User: The target is a VapC family toxin from Cytophagales, part of a type II toxin-antitoxin system.

Target sequence: MAAGYLSDTNTLIDYLSEKYPTQALEWLDGIYETEAAISVINQIEALGFNFENPEEEQKCLQFVDASVIYPLDDEVVSRTIQLRKQVKIKLPDAIVAATALVHDLQLISRNTADFNKISGLVVINPYELPQS

Starting minibinder, 86 residues: SKLEAVKEMLERFKKGPPGYDEFRKFFNKYFGDDDGDDDDDDDDDDDDDDDDDLDDDELAEILRILAEIYDIMADYLVEKLRARQG

Predicted starting complex, target first:
Amino acid sequence: MAAGYLSDTNTLIDYLSEKYPTQALEWLDGIYETEAAISVINQIEALGFNFENPEEEQKCLQFVDASVIYPLDDEVVSRTIQLRKQVKIKLPDAIVAATALVHDLQLISRNTADFNKISGLVVINPYELPQS
Amino acid sequence: SKLEAVKEMLERFKKGPPGYDEFRKFFNKYFGDDDGDDDDDDDDDDDDDDDDDLDDDELAEILRILAEIYDIMADYLVEKLRARQG
């Protein structure tokens, strides 16, 4: 529980749209009260998303504005290159995974199949949280 | 080349970002790794010359240029959305 979390774009959209089960929403509420963290790639994807509802667009901006944004810095660049040698992975996903690995973060994503190939990366799908 | 393409896109962003949808189309064209033919198999090692032949230093330079583009885009989108909301 000492490790932080990194959220991908789909996690942010699903959370803001309240698509998760109640227990998962409460779990995410707790995480995001402490610190929301995303990569700059997920920042751009979220802000570039065409919301039809202006209230959701405003919530997205507020969420991003309160978040820690991890840049594509030299450490992340180096790790991205290493990951693409080890697994077949699309460049944006490699960057997100590398960000999580460099900063010792657990990745919150519903796309576990894409990320399970990566050794050392912990991926948590809020749709599949263990019941307590 | 992919390096020349990202350098040109950076210059374009410095003069006025084209918007997220236009950037997304550019990114997919050069980095989407879509071979685009009627092969439905995923076993091809398609020789996109630029991706598979890039050495680590060239890919690193491309990624650093993309990082600069991302920073400009993020600032642009935040400012655009704040203006739209008053």
């Amino acid at each position: 529980m000492a490790a932080g979390y990194l959220s991908d774009t789909n996690t942010l959209i699903d959370y803001l749209s309240e698509k998760y089960p109640t227990q998962a929403l409460e779990w995410l509420d707790g995480i995001y009260e402490t610190e929301a963290a995303i990569s700059v790639i997920n920042q751009i994807e979220a802000l570039g998303f065409n919301f039809e509802n202006p209230e959701e667009e405003q919530k997205c901006l507020q969420f991003v504005d309160a978040s820690v944004i991890y840049p594509l810095d030299d450490e992340v660049v180096s790790r991205t290159i290493q990951l693409r040698k080890q697994v077949k992975i699309k460049l944006p996903d490699a960057i997100v995974a590398a960000t999580a690995l460099v900063h010792d973060l657990q990745l919150i994503s519903r796309n576990t199949a894409d990320f399970n190939k990566i050794s050392g990366l912990v991926v948590i799908n809020p749709y599949e949280l263990p019941q307590s | 080349s992919k390096l020349e393409a990202v350098k040109e896109m950076l210059e374009r962003f410095k003069k006025g970002p084209p918007g997220y949808d236009e950037f997304r189309k550019f990114f997919n064209k050069y980095f989407g790794d879509d071979d685009g033919d009627d092969d439905d198999d995923d076993d091809d090692d398609d020789d996109d010359d630029d991706d598979d032949d890039l050495d680590d230093d060239e890919l690193a330079e491309i990624l650093r240029i993309l990082a600069e583009i991302y920073d400009i885009m993020a600032d642009y989108l935040v400012e655009k959305l704040r203006a739209r909301q008053g």

How does this design sit on the target?

Model: All structures and binding effects here are predicted, not measured. The binder's helix 4 lies along a largely hydrophobic surface. Its L63 nestles among the target's V77, T80, I81, L91 and I95, and its Y70 meets the target's V40, I41, I44 and L72. Binder residues D56, R82 and R84 form salt bridges with the target's K85, D65 and E57, respectively. From helix 2, Y20 covers the target's I44, E45 and G48, while F27 and F31 reach its L91.

User: With that as the baseline, what do the binder mutations D56→L, L63→P and V78→W do?

Model: The candidate ranks far worse. No reliable bound structure emerges, so new contacts cannot be read. Proline disrupts helices, making the loss of L63 from its hydrophobic pocket a plausible cause, though all three mutations alter helix 4.

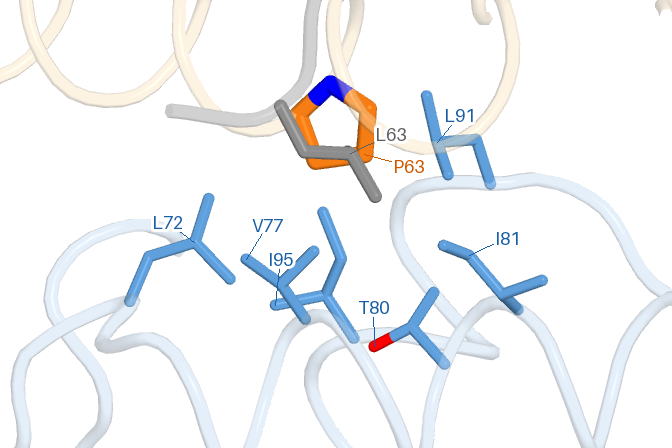
L63→P beside target V77, I81, L91 and I95, with the old side chain gray, the new one orange and target residues blue. In every panel, a dashed line is a polar contact in that particular model; the text counts only contacts that most of the models share.

User: What about F27→S, A60→Y and L81→F?

Model: Predicted binding is unchanged. Serine gives up F27's contact with the target's L91 and P92. Meanwhile, Y60 leans on the target's V77 and I81, which alanine only grazed, and F81 adds the target's L61 to its neighbours L47 and E57. Gains and losses may cancel.

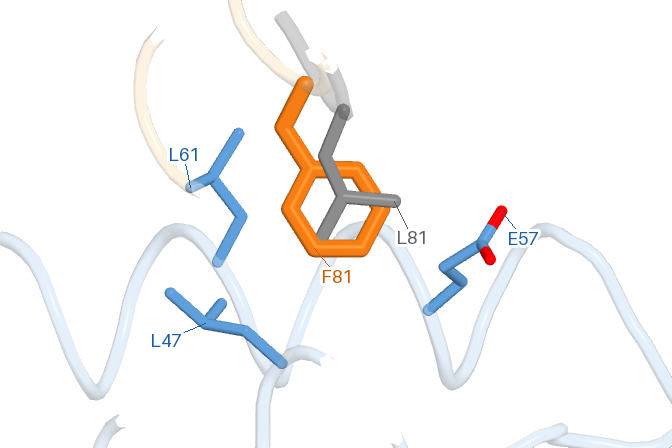
L81→F with target L47, E57 and L61.

User: And D33→E, D45→R and L63→M?

Model: This ranks level with the baseline. Methionine keeps the target's V77, T80 and I95 but loses I81 and L91; a flexible hydrophobic chain seems an adequate substitute. In the binder's loop, position 33 still just brushes the target's K90, and 45 stays unengaged.

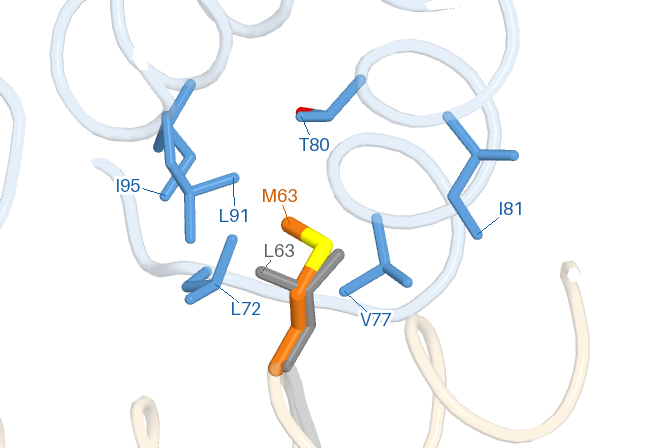
L63→M among target V77, T80, I81, L91 and I95.

User: How do Y20→D, F31→Y and D56→E fare?

Model: Predicted binding is reduced. E56 preserves the salt bridge to the target's K85, and the ring at 31 shifts from the target's L91 to P92. Aspartate at 20 loses the tyrosine's hold on the target's I44, E45 and G48, probably the main cost.

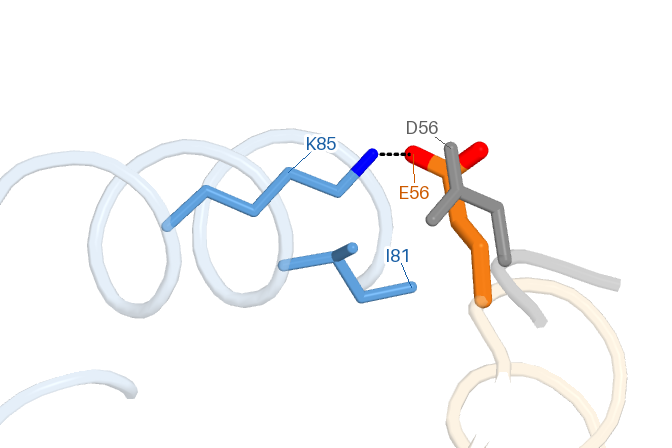
D56→E with target I81 and K85.

User: What happens with D56→S, M73→W and R84→W?

Model: The candidate ranks worse. S56 leaves the target's I81 and has a hydrogen bond to K85 in place of the salt bridge. W84 trades the bridge to the target's E57 for contact with Q58, while W73 stays on the target's I44. Losing both charge pairs may matter, as may the added bulk.

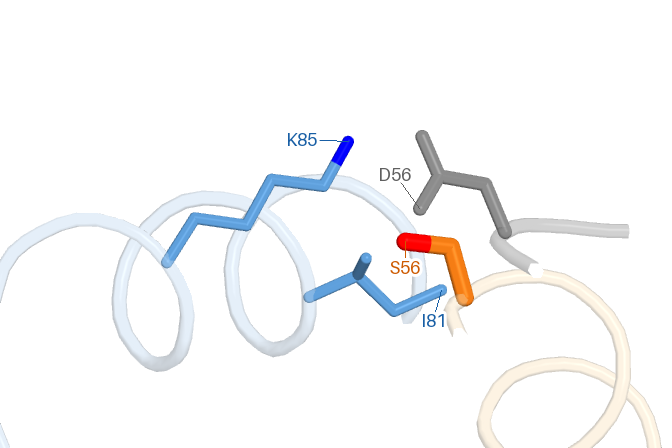
D56→S beside target I81 and K85.

User: And D51→E, D56→M and V78→Y?

Model: Predicted binding holds steady. Valine at 78 reached only the target's L61; tyrosine also meets L47 and D65 and hydrogen-bonds to Q43. M56 lies against the target's I81 and K85 without a salt bridge, which might offset that gain. Position 51 stays off the interface.

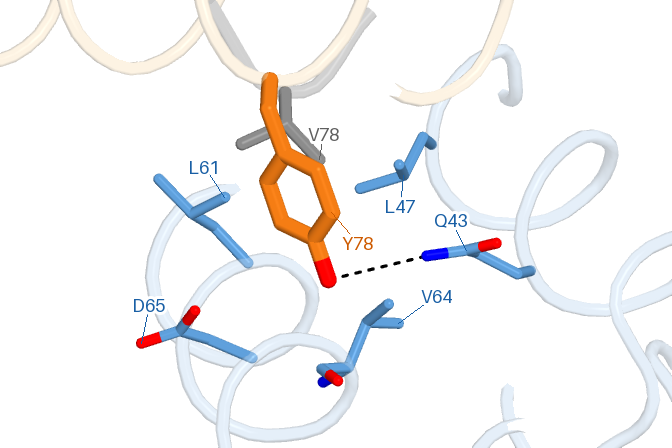
V78→Y with target Q43, L47, L61 and D65.

User: What do D37→E, Y70→F and V78→Q give?

Model: This candidate ranks better and becomes the baseline. Q78 exchanges valine's contact with the target's L61 for L47 and hydrogen-bonds to Q43 and D65, so its amide appears to suit this partly polar spot. F70 keeps tyrosine's neighbours, perhaps benefiting from having no hydroxyl to bury. E37 makes no lasting contact, while the binder's F23 now reaches the target's I44.

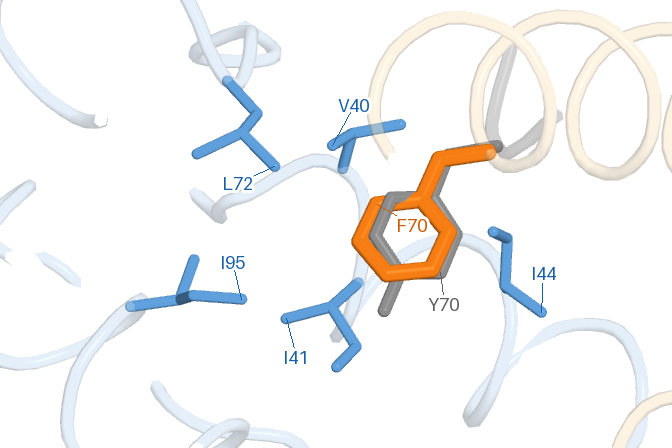
Y70→F among target V40, I41, I44 and L72.

User: From there, what about D33→E, R64→H and R82→H?

Model: The ranking stays about the same. Both helix 4 arginines had salt bridges, to the target's D74 and D65, and the histidines hydrogen-bond to those same partners. E33 settles against the target's K90. Polar pairing seems sufficient here without a full charge.

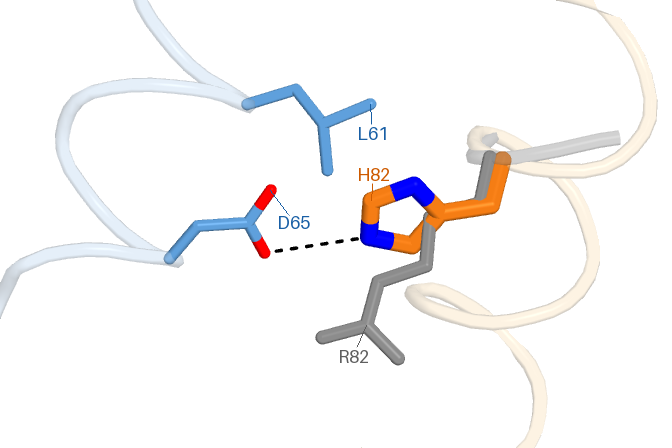
R82→H with target L61 and D65.

User: And F23→L, L59→Y and L63→A?

Model: Predicted binding is reduced. Y59 extends beyond the target's I81 to R84 and L91, but L23 loses the target's I44, and A63 retains only V77 from its pocket. Leaving that hydrophobic hollow underfilled is a likely cost.

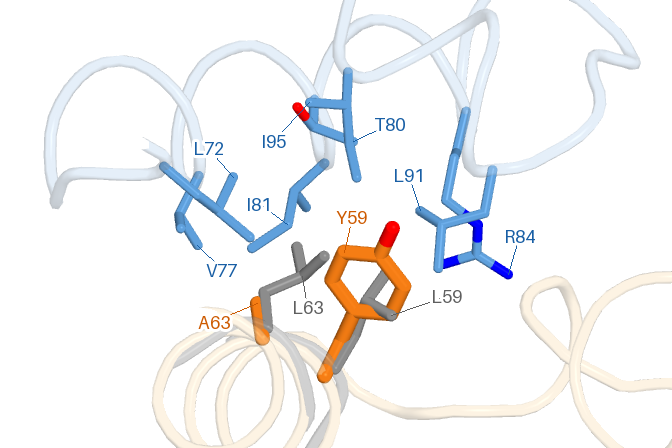
L63→A and L59→Y near target V77, I81, R84 and L91.

User: How about D39→E, D56→N and L81→M?

Model: Predicted binding is unchanged. M81 meets the target's L47, E57 and L61, as leucine does in the baseline, and loop position 39 remains unengaged. N56 keeps the target's I81 but drops the bridge to K85, suggesting that this charge pair is dispensable.

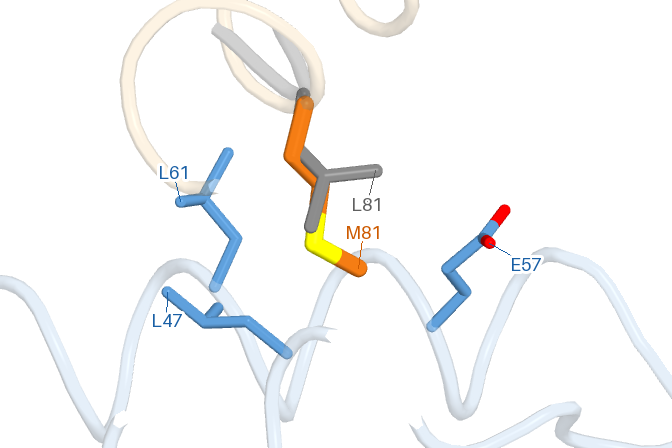
L81→M with target L47, E57 and L61.

User: What do L3→K, F70→Y and K80→R do?

Model: The candidate ranks worse. Positions 3 and 80 have no stable contact before or after, and Y70 touches the same target residues as F70, so the contact partners explain little. The result fits a hydroxyl being unwelcome in this nonpolar patch, though the other mutations could affect the binder's fold.

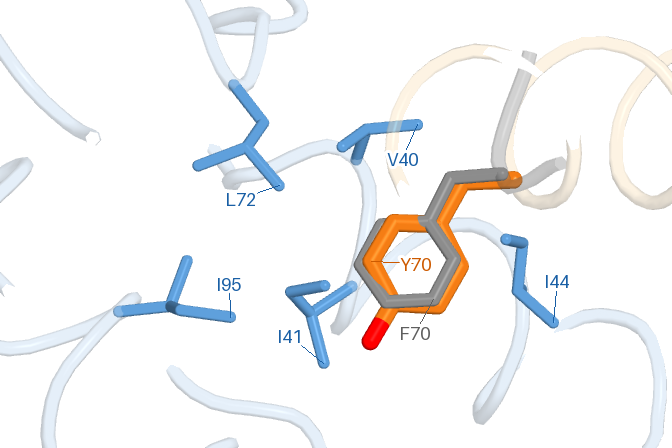
F70→Y among target V40, I41, I44 and L72.

User: And Y20→H, F23→I and L63→W?

Model: This ranks far worse. H20 only skims the target's G48, and I23 loses the target's I44. W63 meets the target's L72 and V77 instead of filling leucine's pocket, and the binder's R64 loses its bridge to the target's D74. Tryptophan may be too large, but helix 2's losses could matter as much.

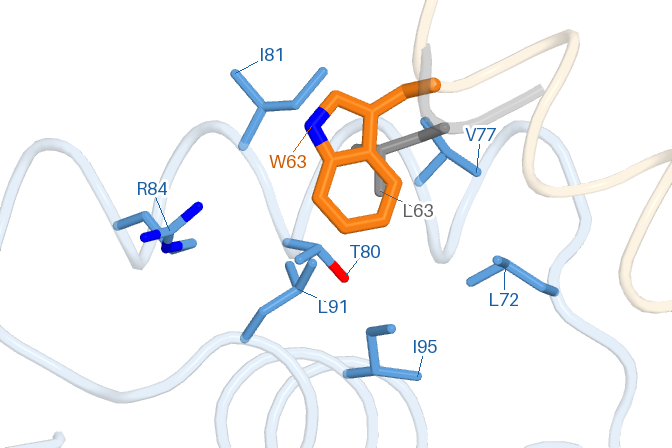
L63→W near target L72, V77, I81, L91 and I95.

User: What about D33→E, R64→M and Q85→N?

Model: Predicted binding stays level. M64 gives up the bridge to the target's D74, and E33 merely brushes the target's K90. The shorter amide at 85 leaves the target's L61 and moves its hydrogen bond from Q58 to E57. These peripheral positions appear tolerant.

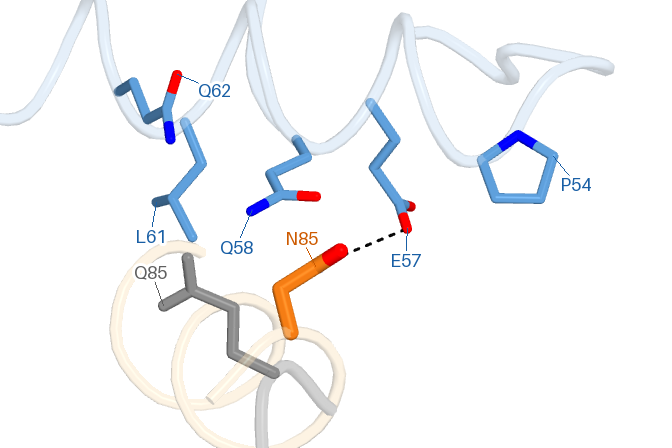
Q85→N with target E57, Q58 and L61.

User: How do the loop mutations D33→G, D34→F and D39→E fare?

Model: Predicted binding is improved, making this the baseline. D34 had no stable partner, whereas F34 rests against the target's I41, I44, E45 and P92. Covering that largely hydrophobic surface is the likeliest gain. G33 only grazes the target's K90 and P92 but may help the loop turn, and E39 stays free.

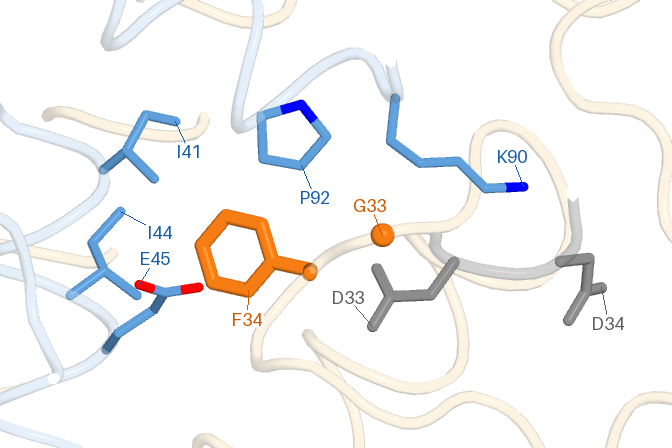
D34→F and D33→G near target I41, I44, E45, K90 and P92, with the old binder laid onto the new pose.

User: And D35→G, G36→A and Q85→N?

Model: The candidate ranks better, and all three are carried forward. D35 placed a negative charge beside the target's E45; glycine removes it while keeping the backbone hydrogen bond to that residue. A36 gains contact with the target's T9 and F49. N85 touches the target's Q58 and L61 as glutamine did, so the benefit probably comes from the loop.

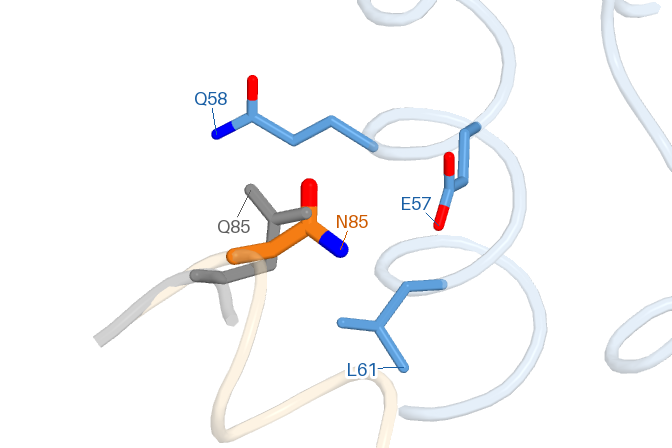
Q85→N beside target E57, Q58 and L61.

User: What happens with E37→F, F70→L and Q78→W?

Model: Predicted binding is reduced. In the baseline, E37 now has a salt bridge to the target's R110 and a backbone hydrogen bond to N10; phenylalanine swaps these for contact with T9, N10, E45 and F49. L70 no longer reaches the target's L72. W78 spreads over the target's L47, L61, V64 and D65 but loses the hydrogen bonds to Q43 and D65. Extra hydrophobic contact apparently fails to repay these losses.

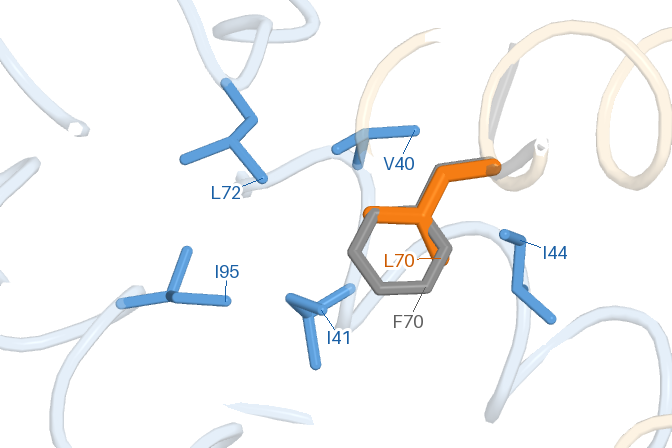
F70→L among target V40, I41, I44 and L72.

User: Which design comes out best overall?

Model: The one carrying D33→G, D34→F, D35→G, G36→A, D37→E, D39→E, Y70→F, V78→Q and Q85→N. It ranks far better than the start, with a confidently predicted interface.

Final sequence: SKLEAVKEMLERFKKGPPGYDEFRKFFNKYFGGFGAEDEDDDDDDDDDDDDDDLDDDELAEILRILAEIFDIMADYLQEKLRARNG

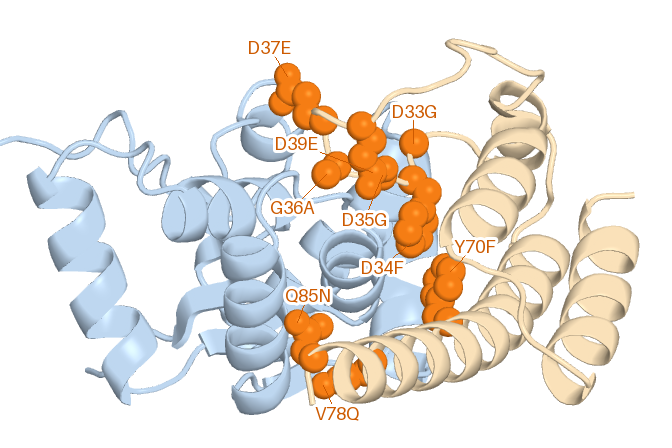
The final complex, with the target pale blue, the binder pale orange and side chains that differ from the start as orange spheres.

User: So what does this target want from a binder?

Model: Mutations come in groups, so individual preferences are inferences. The predictions favor a hydrophobic core along helix 4: leucine or methionine at 63 for the pocket by the target's V77 and I95, and phenylalanine at 70 between the target's V40 and L72. They also favor aromatic cover around the target's I44, supplied by the binder's Y20, F23 and F34.

Around that core, they favor glutamine at 78 for the target's Q43 and D65, glutamate at 37 for its R110, and small, uncharged residues at 35 and 36. Binder positions 56, 64, 82 and 85 tolerate some variation, and 81 accepts several hydrophobic side chains.

The predictions argue against proline, alanine or tryptophan at 63, tyrosine or leucine at 70, shrinking the aromatics at 20 and 23, placing an acid beside the target's E45, and trading well-matched polar partners for bulky rings.